Interviewer: The target is a SnoaL-like domain-containing protein from Trichoplax, possibly just one domain of it: MADIKTAIIAAEESYEAAINGTDLDAIVNHYTDDARVLPPGAETISGKEAIKEYFASLAALGIAKSEFVTEECGGEGTHGFLRYSSKLYKEDGSLFEEGKGVVLYSKDSDGTWKIFLDVANSNKQ

The starting binder is a nanobody, numbered sequentially along its chain: QVQLVESGGGSVQAGGSLRLSCAASGSTSSIKAMGWFRQAPGKEREGVAALAVKSGRTYYANSVKGRFTVSLDNAKNTVYLQMNSLKPEDTALYYCAALTIVRNDDGRERIIFYWGQGTQVTVSA

The predicted pose of the binder on its target:
């Protein structure tokens, strides 16, 4: 349990660093091959190529920085979860959106924890 | 190696409509997302709408949801922005952007933006 929480927190920190960079390969490498993303107000996105396109679209919308705060996490065996709150910022530093979500992790055959399901939900504040 | 040409800007009274066009040429097969940005006098450029080229998925800033619609004509490599119920605060220089993903010699994928010259939209009270 404690080792799983530590691994999931490290994976989330690595993921946050990747989404704040320009390297789309780094971002999608945090996902399993069949991962799904459920964005607010949009249909489910499946697979690494579609996820890459999704992050490209967010950049094309002007979202420049994401901040995540881990609210809780846990897991057992080869599966885990992380619940977060988020703030998305425009290039000028003003707030684009506040949100929250849940990320489900599975442990890969090489021991790496990767996201297989990513659910994001927009706040109104 | 992507060139973008906007058109369709102009002057309109509040409540009116305009349709912007952005024709892409050059290495258009590398375009993964297209977006519309705007810059009002004295403000930073902000994202307004984005479209994922392969899936057709669209994304909008909250300030324009329900009023603006982005669409793509793949045969013409042209993205459109239909702007309805225009308000004086929509007055801005509107830019088309294309987001490409290129693979460098090191094997990594990188994001490159291409920008149009902009087309002016003026909404009078």
């Amino acid at each position: 349990m404690a080792d799983i929480k530590t691994a999931i927190i490290a994976a989330e920190e690595s993921y946050e660093a990747a989404i704040n960079g320009t390297d789309l390969d780094a971002i999608v490498n945090h996902y399993t091959d069949d991962a799904r993303v459920l964005p607010p107000g949009a249909e489910t996105i499946s697979g690494k190529e579609a996820i890459k396109e999704y992050f490209a679209s967010l950049a094309a919308l002007g979202i420049a920085k994401s901040e995540f705060v881990t609210e809780e996490c846990g897991g057992e065996g080869t599966h885990g979860f992380l619940r977060y709150s988020s703030k998305l910022y425009k290039e000028d530093g003003s707030l684009f959106e506040e949100g929250k979500g849940v990320v489900l992790y599975s442990k890969d055959s090489d021991g790496t924890w990767k996201i297989f399901l990513d659910v994001a939900n927009s706040n109104k504040q | 190696q992507v060139q973008l040409v906007e058109s369709g800007g102009g002057s309109v009274q509040a409540g009116g409509s305009l349709r912007l066009s952005c024709a892409a040429s050059g290495s258009t097969s590398s375009i993964k997302a297209m977006g519309w940005f705007r810059q009002a006098p004295g403000k930073e450029r902000e994202g307004v709408a984005a479209l994922a080229v392969k899936s057709g998925r669209t994304y909008y800033a909250n300030s324009v949801k329900g009023r603006f619609t982005v669409s793509l004509d793949n045969a013409k490599n042209t993205v459109y922005l239909q702007m309805n119920s225009l308000k004086p605060e929509d007055t801005a220089l509107y830019y088309c952007a294309a987001l490409t993903i290129v693979r460098n010699d090191d094997g990594r994928e990188r994001i490159i933006f291409y920008w149009g010259q902009g087309t002016q939209v003026t909404v009078s009270a």

Where does it sit?

Designer: Mainly on the target's helical stretch from K52 to L61. The nanobody's CDR2 lies around target E53, its CDR3 reaches across to target D23, L24 and D25, and its framework extends toward target K90 and D92. All structures and outcomes here are computed, so each verdict reflects a prediction and no laboratory measurement. Each mutant is compared with the reference, the best design so far.

Interviewer: What does R108→Y do in CDR3?

Designer: It is predicted to bind far more weakly. R108 packs against target D23 and forms a salt bridge with it, while the mutant has no reliable placement on the target. Tyrosine lacks the positive charge, which probably matters beside this acidic patch.

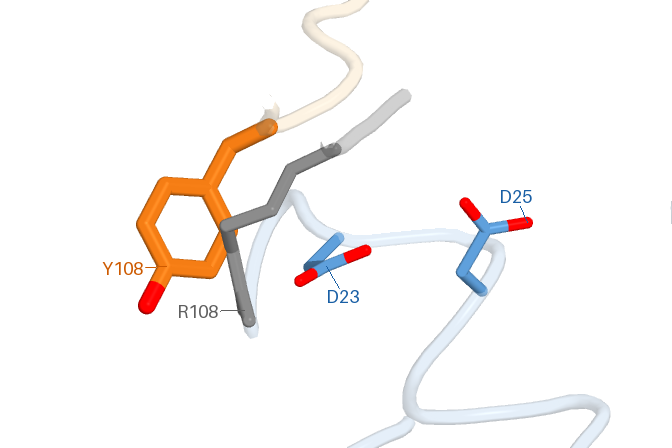
R108→Y near target D23 and D25, with the old side chain gray, the new one orange and target residues blue. Each close-up shows one of several predicted models, with close polar atoms joined by dashes; a bond that most other predictions lack is treated as absent in the text.

Interviewer: And L51→M in CDR2?

Designer: That scores far below the reference. L51 only grazes target S57, so its contacts don't explain why the methionine version finds no convincing pose. Leucine may help support the loop from within the nanobody.

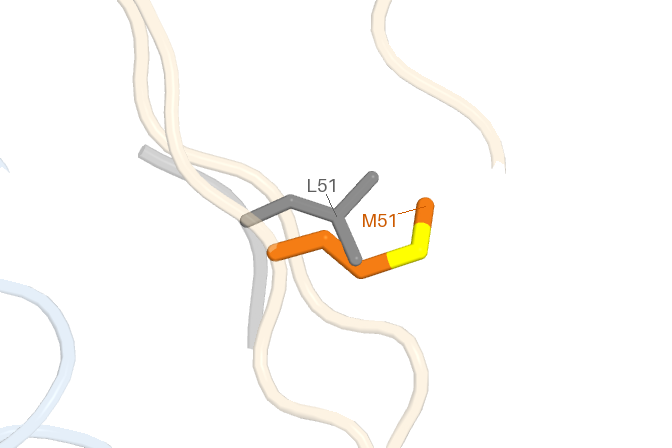
L51→M, with no target residue close enough to be drawn.

Interviewer: What about A50→D, also in CDR2?

Designer: Predicted binding is much weaker. The nanobody's A50 nestles against target A60 and L61, and with aspartate the docking becomes uncertain. Burying a charge against nonpolar side chains costs it its surrounding water and offers no partner in return, a likely cause here.

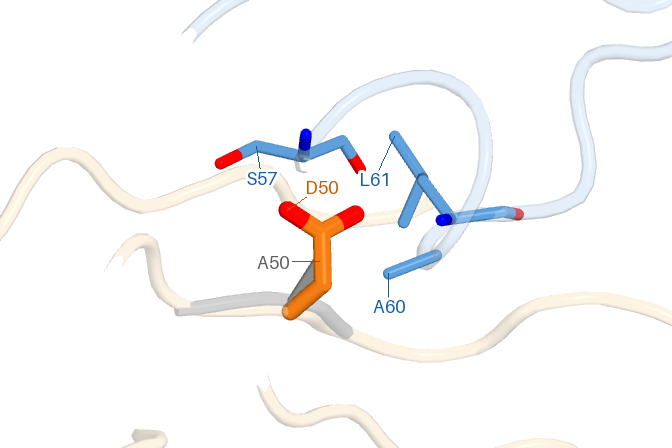
A50→D laid onto the reference pose, beside target S57, A60 and L61.

Interviewer: How does A52→R fare?

Designer: It falls far below the reference. A52 packs on target E53, so arginine might look like a chance for a salt bridge, yet no dependable complex emerges. I infer that a spot fitting a methyl group has too little room for so long a side chain.

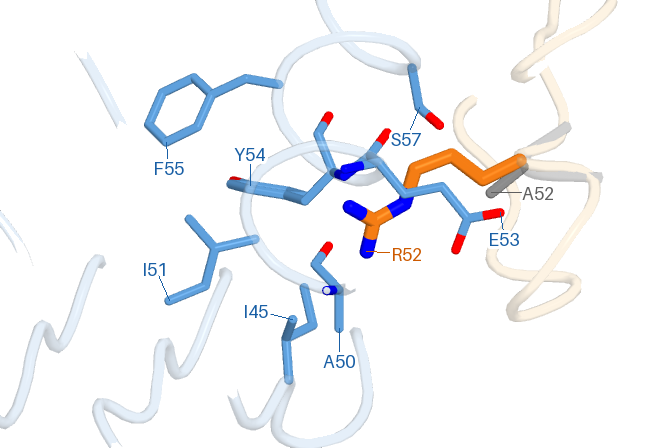
A52→R laid onto the reference pose, among target residues including I45, E53, Y54 and S57.

Interviewer: Staying in CDR2, what happens with Y59→I?

Designer: The mutant is predicted to bind much more weakly. The nanobody's Y59 rests on target Y54 and S57, whereas isoleucine leaves the binding geometry unresolved. Being shorter and branched, it probably cannot replace the ring's broad, flat surface.

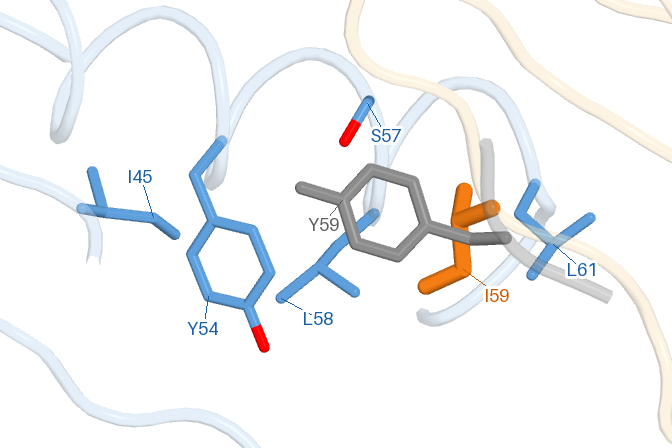
Y59→I near target I45, Y54, S57, L58 and L61.

Interviewer: Suppose the mutation is A50→G?

Designer: It scores far below the reference. Glycine removes the methyl group that meets target A60 and L61, and the pose is no longer trustworthy. It may leave a gap and loosen the backbone as well.

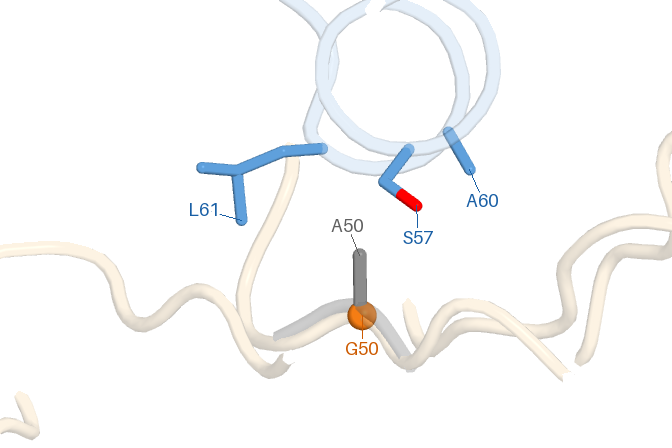
A50→G laid onto the reference pose, beside target S57, A60 and L61.

Interviewer: Over in CDR3, what about F113→L?

Designer: Much weaker binding is predicted. F113 lies against target A59, and the leucine mutant gives no clear docking. Both side chains are hydrophobic, so the ring's reach or shape seems to be what counts.

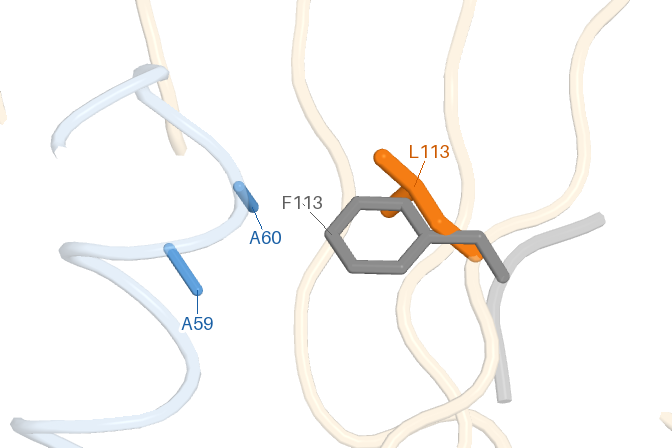
F113→L beside target A59 and A60.

Interviewer: And L99→R in the same loop?

Designer: That too scores far below the reference. L99 covers target A56, A59 and A60, a nonpolar face of the helix. With arginine there is no credible pose, plausibly because those alanines give a bulky, charged group nothing to pair with.

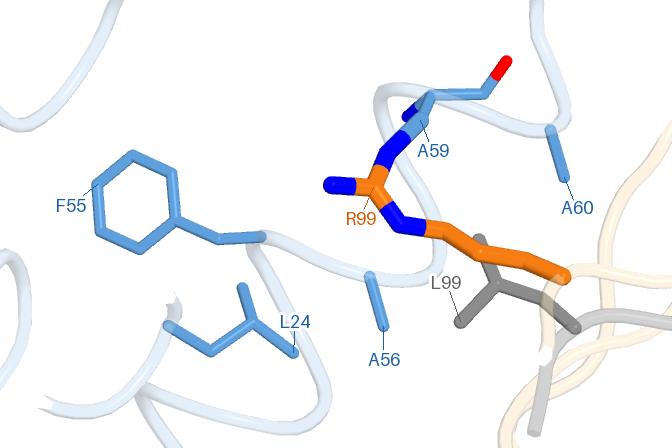
L99→R near target L24, F55, A56, A59 and A60.

Interviewer: What does S55→G do in CDR2?

Designer: It is predicted to bind far more weakly. S55 hydrogen-bonds to target E53 through both its backbone and its side chain, and the glycine mutant has no settled position. Glycine could keep the backbone bond in principle, but its flexibility may disturb the turn that presents it.

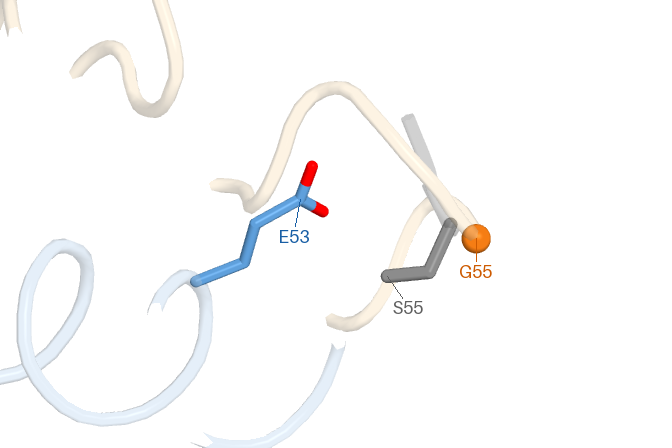
S55→G beside target E53.

Interviewer: And S55→Y?

Designer: It scores below the reference, though less severely than glycine. Here too the placement is unreliable, so the bonds to target E53 cannot be assumed to survive. A large, rigid ring may be awkward so close to the helix.

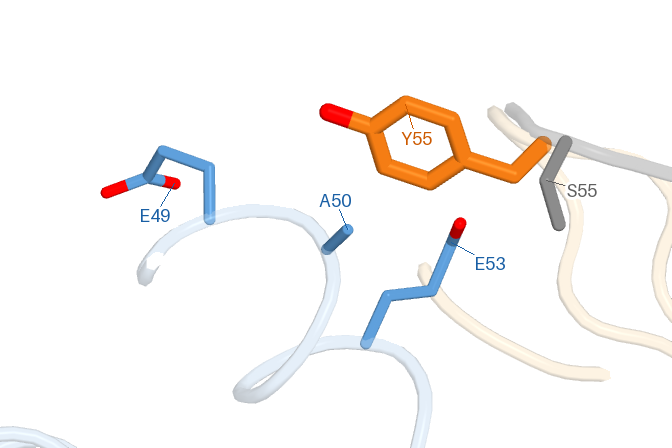
S55→Y near target E49, A50 and E53.

Interviewer: How about A50→P?

Designer: The prediction is for much weaker binding. Alanine's fit against target A60 and L61 gives way to an uncertain complex. Proline restricts the backbone and lacks an amide hydrogen, so it may distort this strand. With aspartate and glycine, it suggests a position that wants a small methyl group on an ordinary backbone.

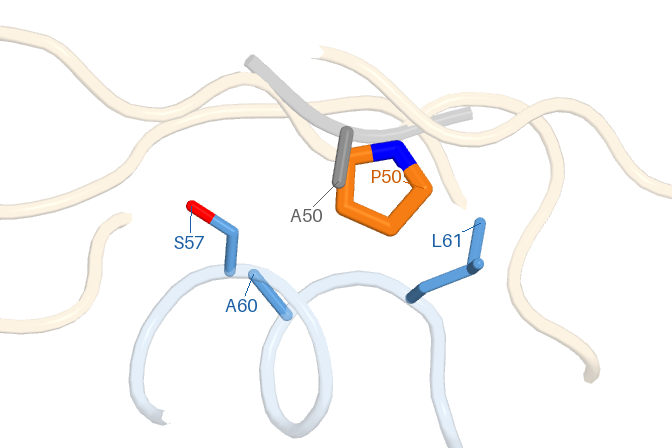
A50→P laid onto the reference pose, beside target S57, A60 and L61.

Interviewer: What comes of F113→Y?

Designer: It is predicted to bind more tightly and becomes the reference. Phenylalanine packs on target A59, while tyrosine only brushes it in this model, so the contacts don't account for the gain. The mutation does keep the aromatic ring, adding a hydroxyl that can hydrogen-bond.

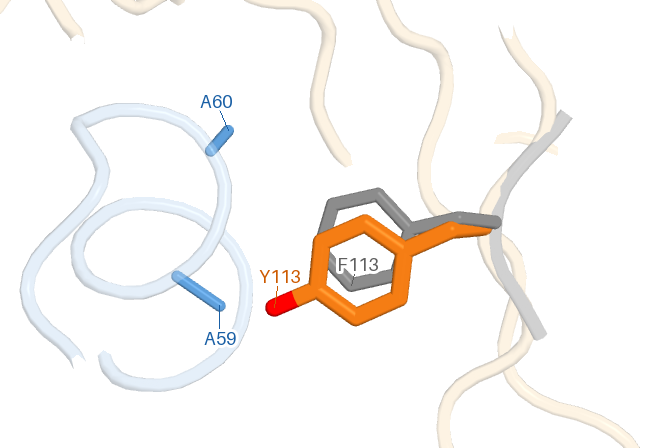
F113→Y beside target A59 and A60.

Interviewer: With Y113 in place, what about S55→A?

Designer: This mutant scores above the reference and replaces it, carrying both mutations forward. The side-chain hydrogen bond to target E53 goes, and the backbone bond stays. Serine's hydroxyl is therefore dispensable, which suggests that glycine's problem is flexibility. Alanine may hold the turn in shape with no polar group to satisfy.

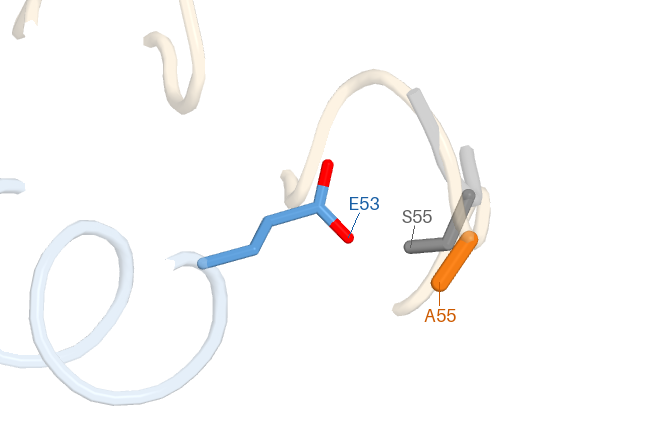
S55→A beside target E53.

Interviewer: What happens with Y113→I?

Designer: It lands far below the reference. In the current reference model, Y113 packs on target A59 and hydrogen-bonds to its backbone. Isoleucine has neither ring nor hydroxyl, and yields no firm pose. Together with leucine, that points to a preference for an aromatic side chain.

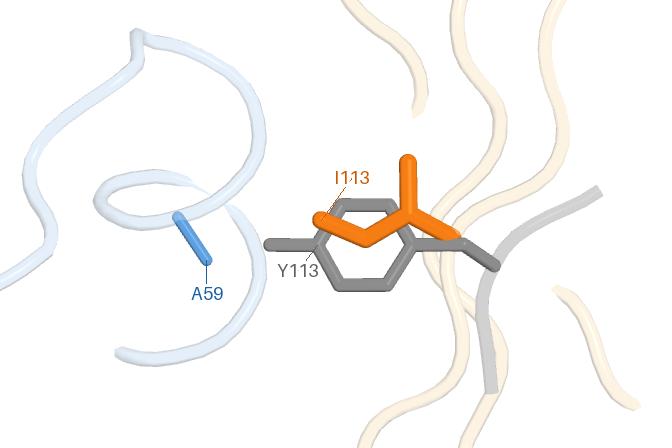
Y113→I beside target A59.

Interviewer: And L99→R on this background?

Designer: Again it is predicted to bind far more weakly. Leucine still covers target A56, A59 and A60 in the reference, and arginine again leaves the docking in doubt. The mutations elsewhere do not appear to make a charge acceptable here.

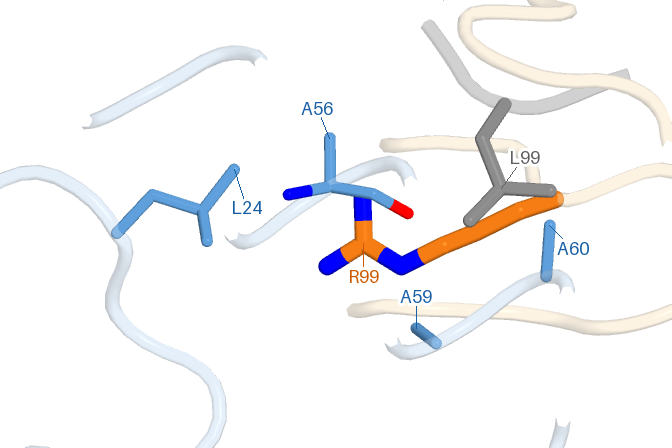
L99→R on the updated reference, near target L24, A56, A59 and A60.

Interviewer: What does R57→N do in CDR2?

Designer: It is predicted to bind much more tightly, and becomes the reference. R57 hydrogen-bonds to the backbone of target E43 and T44 and packs on target I45. Asparagine keeps a bond to the E43 backbone and packs on target A42 instead. Elsewhere, the nanobody's Y59 gains contact with target P39 and its I111 with target F55, while its L99 loses target A56. My inference is that the shorter side chain lets the nanobody settle better against this target loop.

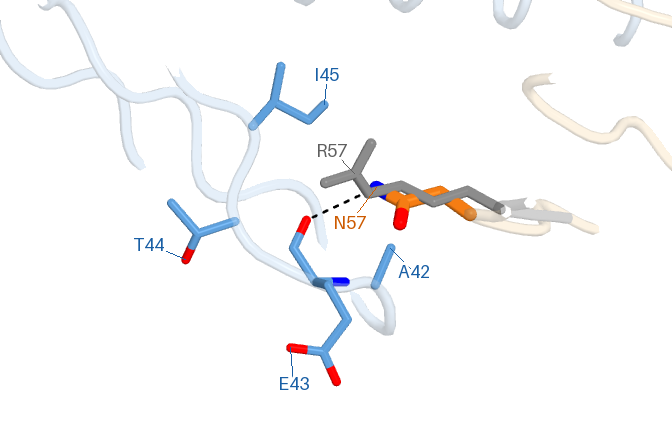
R57→N beside target A42, E43, T44 and I45.

Interviewer: And A55→I?

Designer: It scores about level with the reference, so A55 stays. Isoleucine keeps the backbone bond to target E53 and adds packing on target I45, A50 and E53, and the nanobody's L99 regains target A56. However, the nanobody's V53 loses its backbone bond to target E53, its E109 stops packing on target L24, and its I111 leaves target F55. The gains and losses seem to cancel.

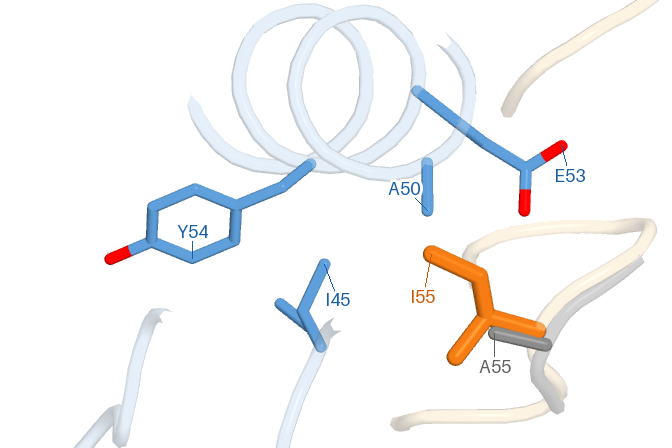
A55→I near target I45, A50, E53 and Y54.

Interviewer: Which design comes out best overall?

Designer: The one combining F113→Y, S55→A and R57→N. It scores far above the starting nanobody, and its interface is modelled with confidence.

Its sequence is: QVQLVESGGGSVQAGGSLRLSCAASGSTSSIKAMGWFRQAPGKEREGVAALAVKAGNTYYANSVKGRFTVSLDNAKNTVYLQMNSLKPEDTALYYCAALTIVRNDDGRERIIYYWGQGTQVTVSA

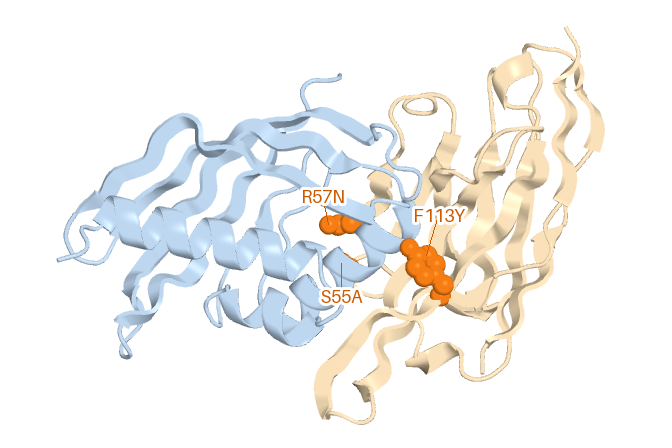
The whole final complex, with the target pale blue, the binder pale orange and the side chains that differ from the start as orange spheres.

Interviewer: So what does this target want from a binder?

Designer: The predictions favor close, largely nonpolar packing along its helix. On the nanobody, that means alanine at 50 and 52, leucine at 99, and aromatic rings at 59 and 113, with tyrosine preferred at 113. Leucine at 51 is worth keeping despite its slight contact.

Around that core, they favor CDR2 backbone hydrogen bonds to target E53, with alanine or isoleucine at nanobody position 55. Asparagine at 57 suits the target loop at A42 and E43, and arginine at 108 pairs with target D23. Salt bridges from the nanobody's E46, K65 and E109 to target K90, E97 and K52, respectively, also appear in the final model, though no mutant tests them.

They disfavor charge at nanobody positions 50 and 99, a long side chain at 52, glycine at 50 or 55, proline at 50, tyrosine at 55 or 108, and aliphatic replacements for the rings at 59 and 113.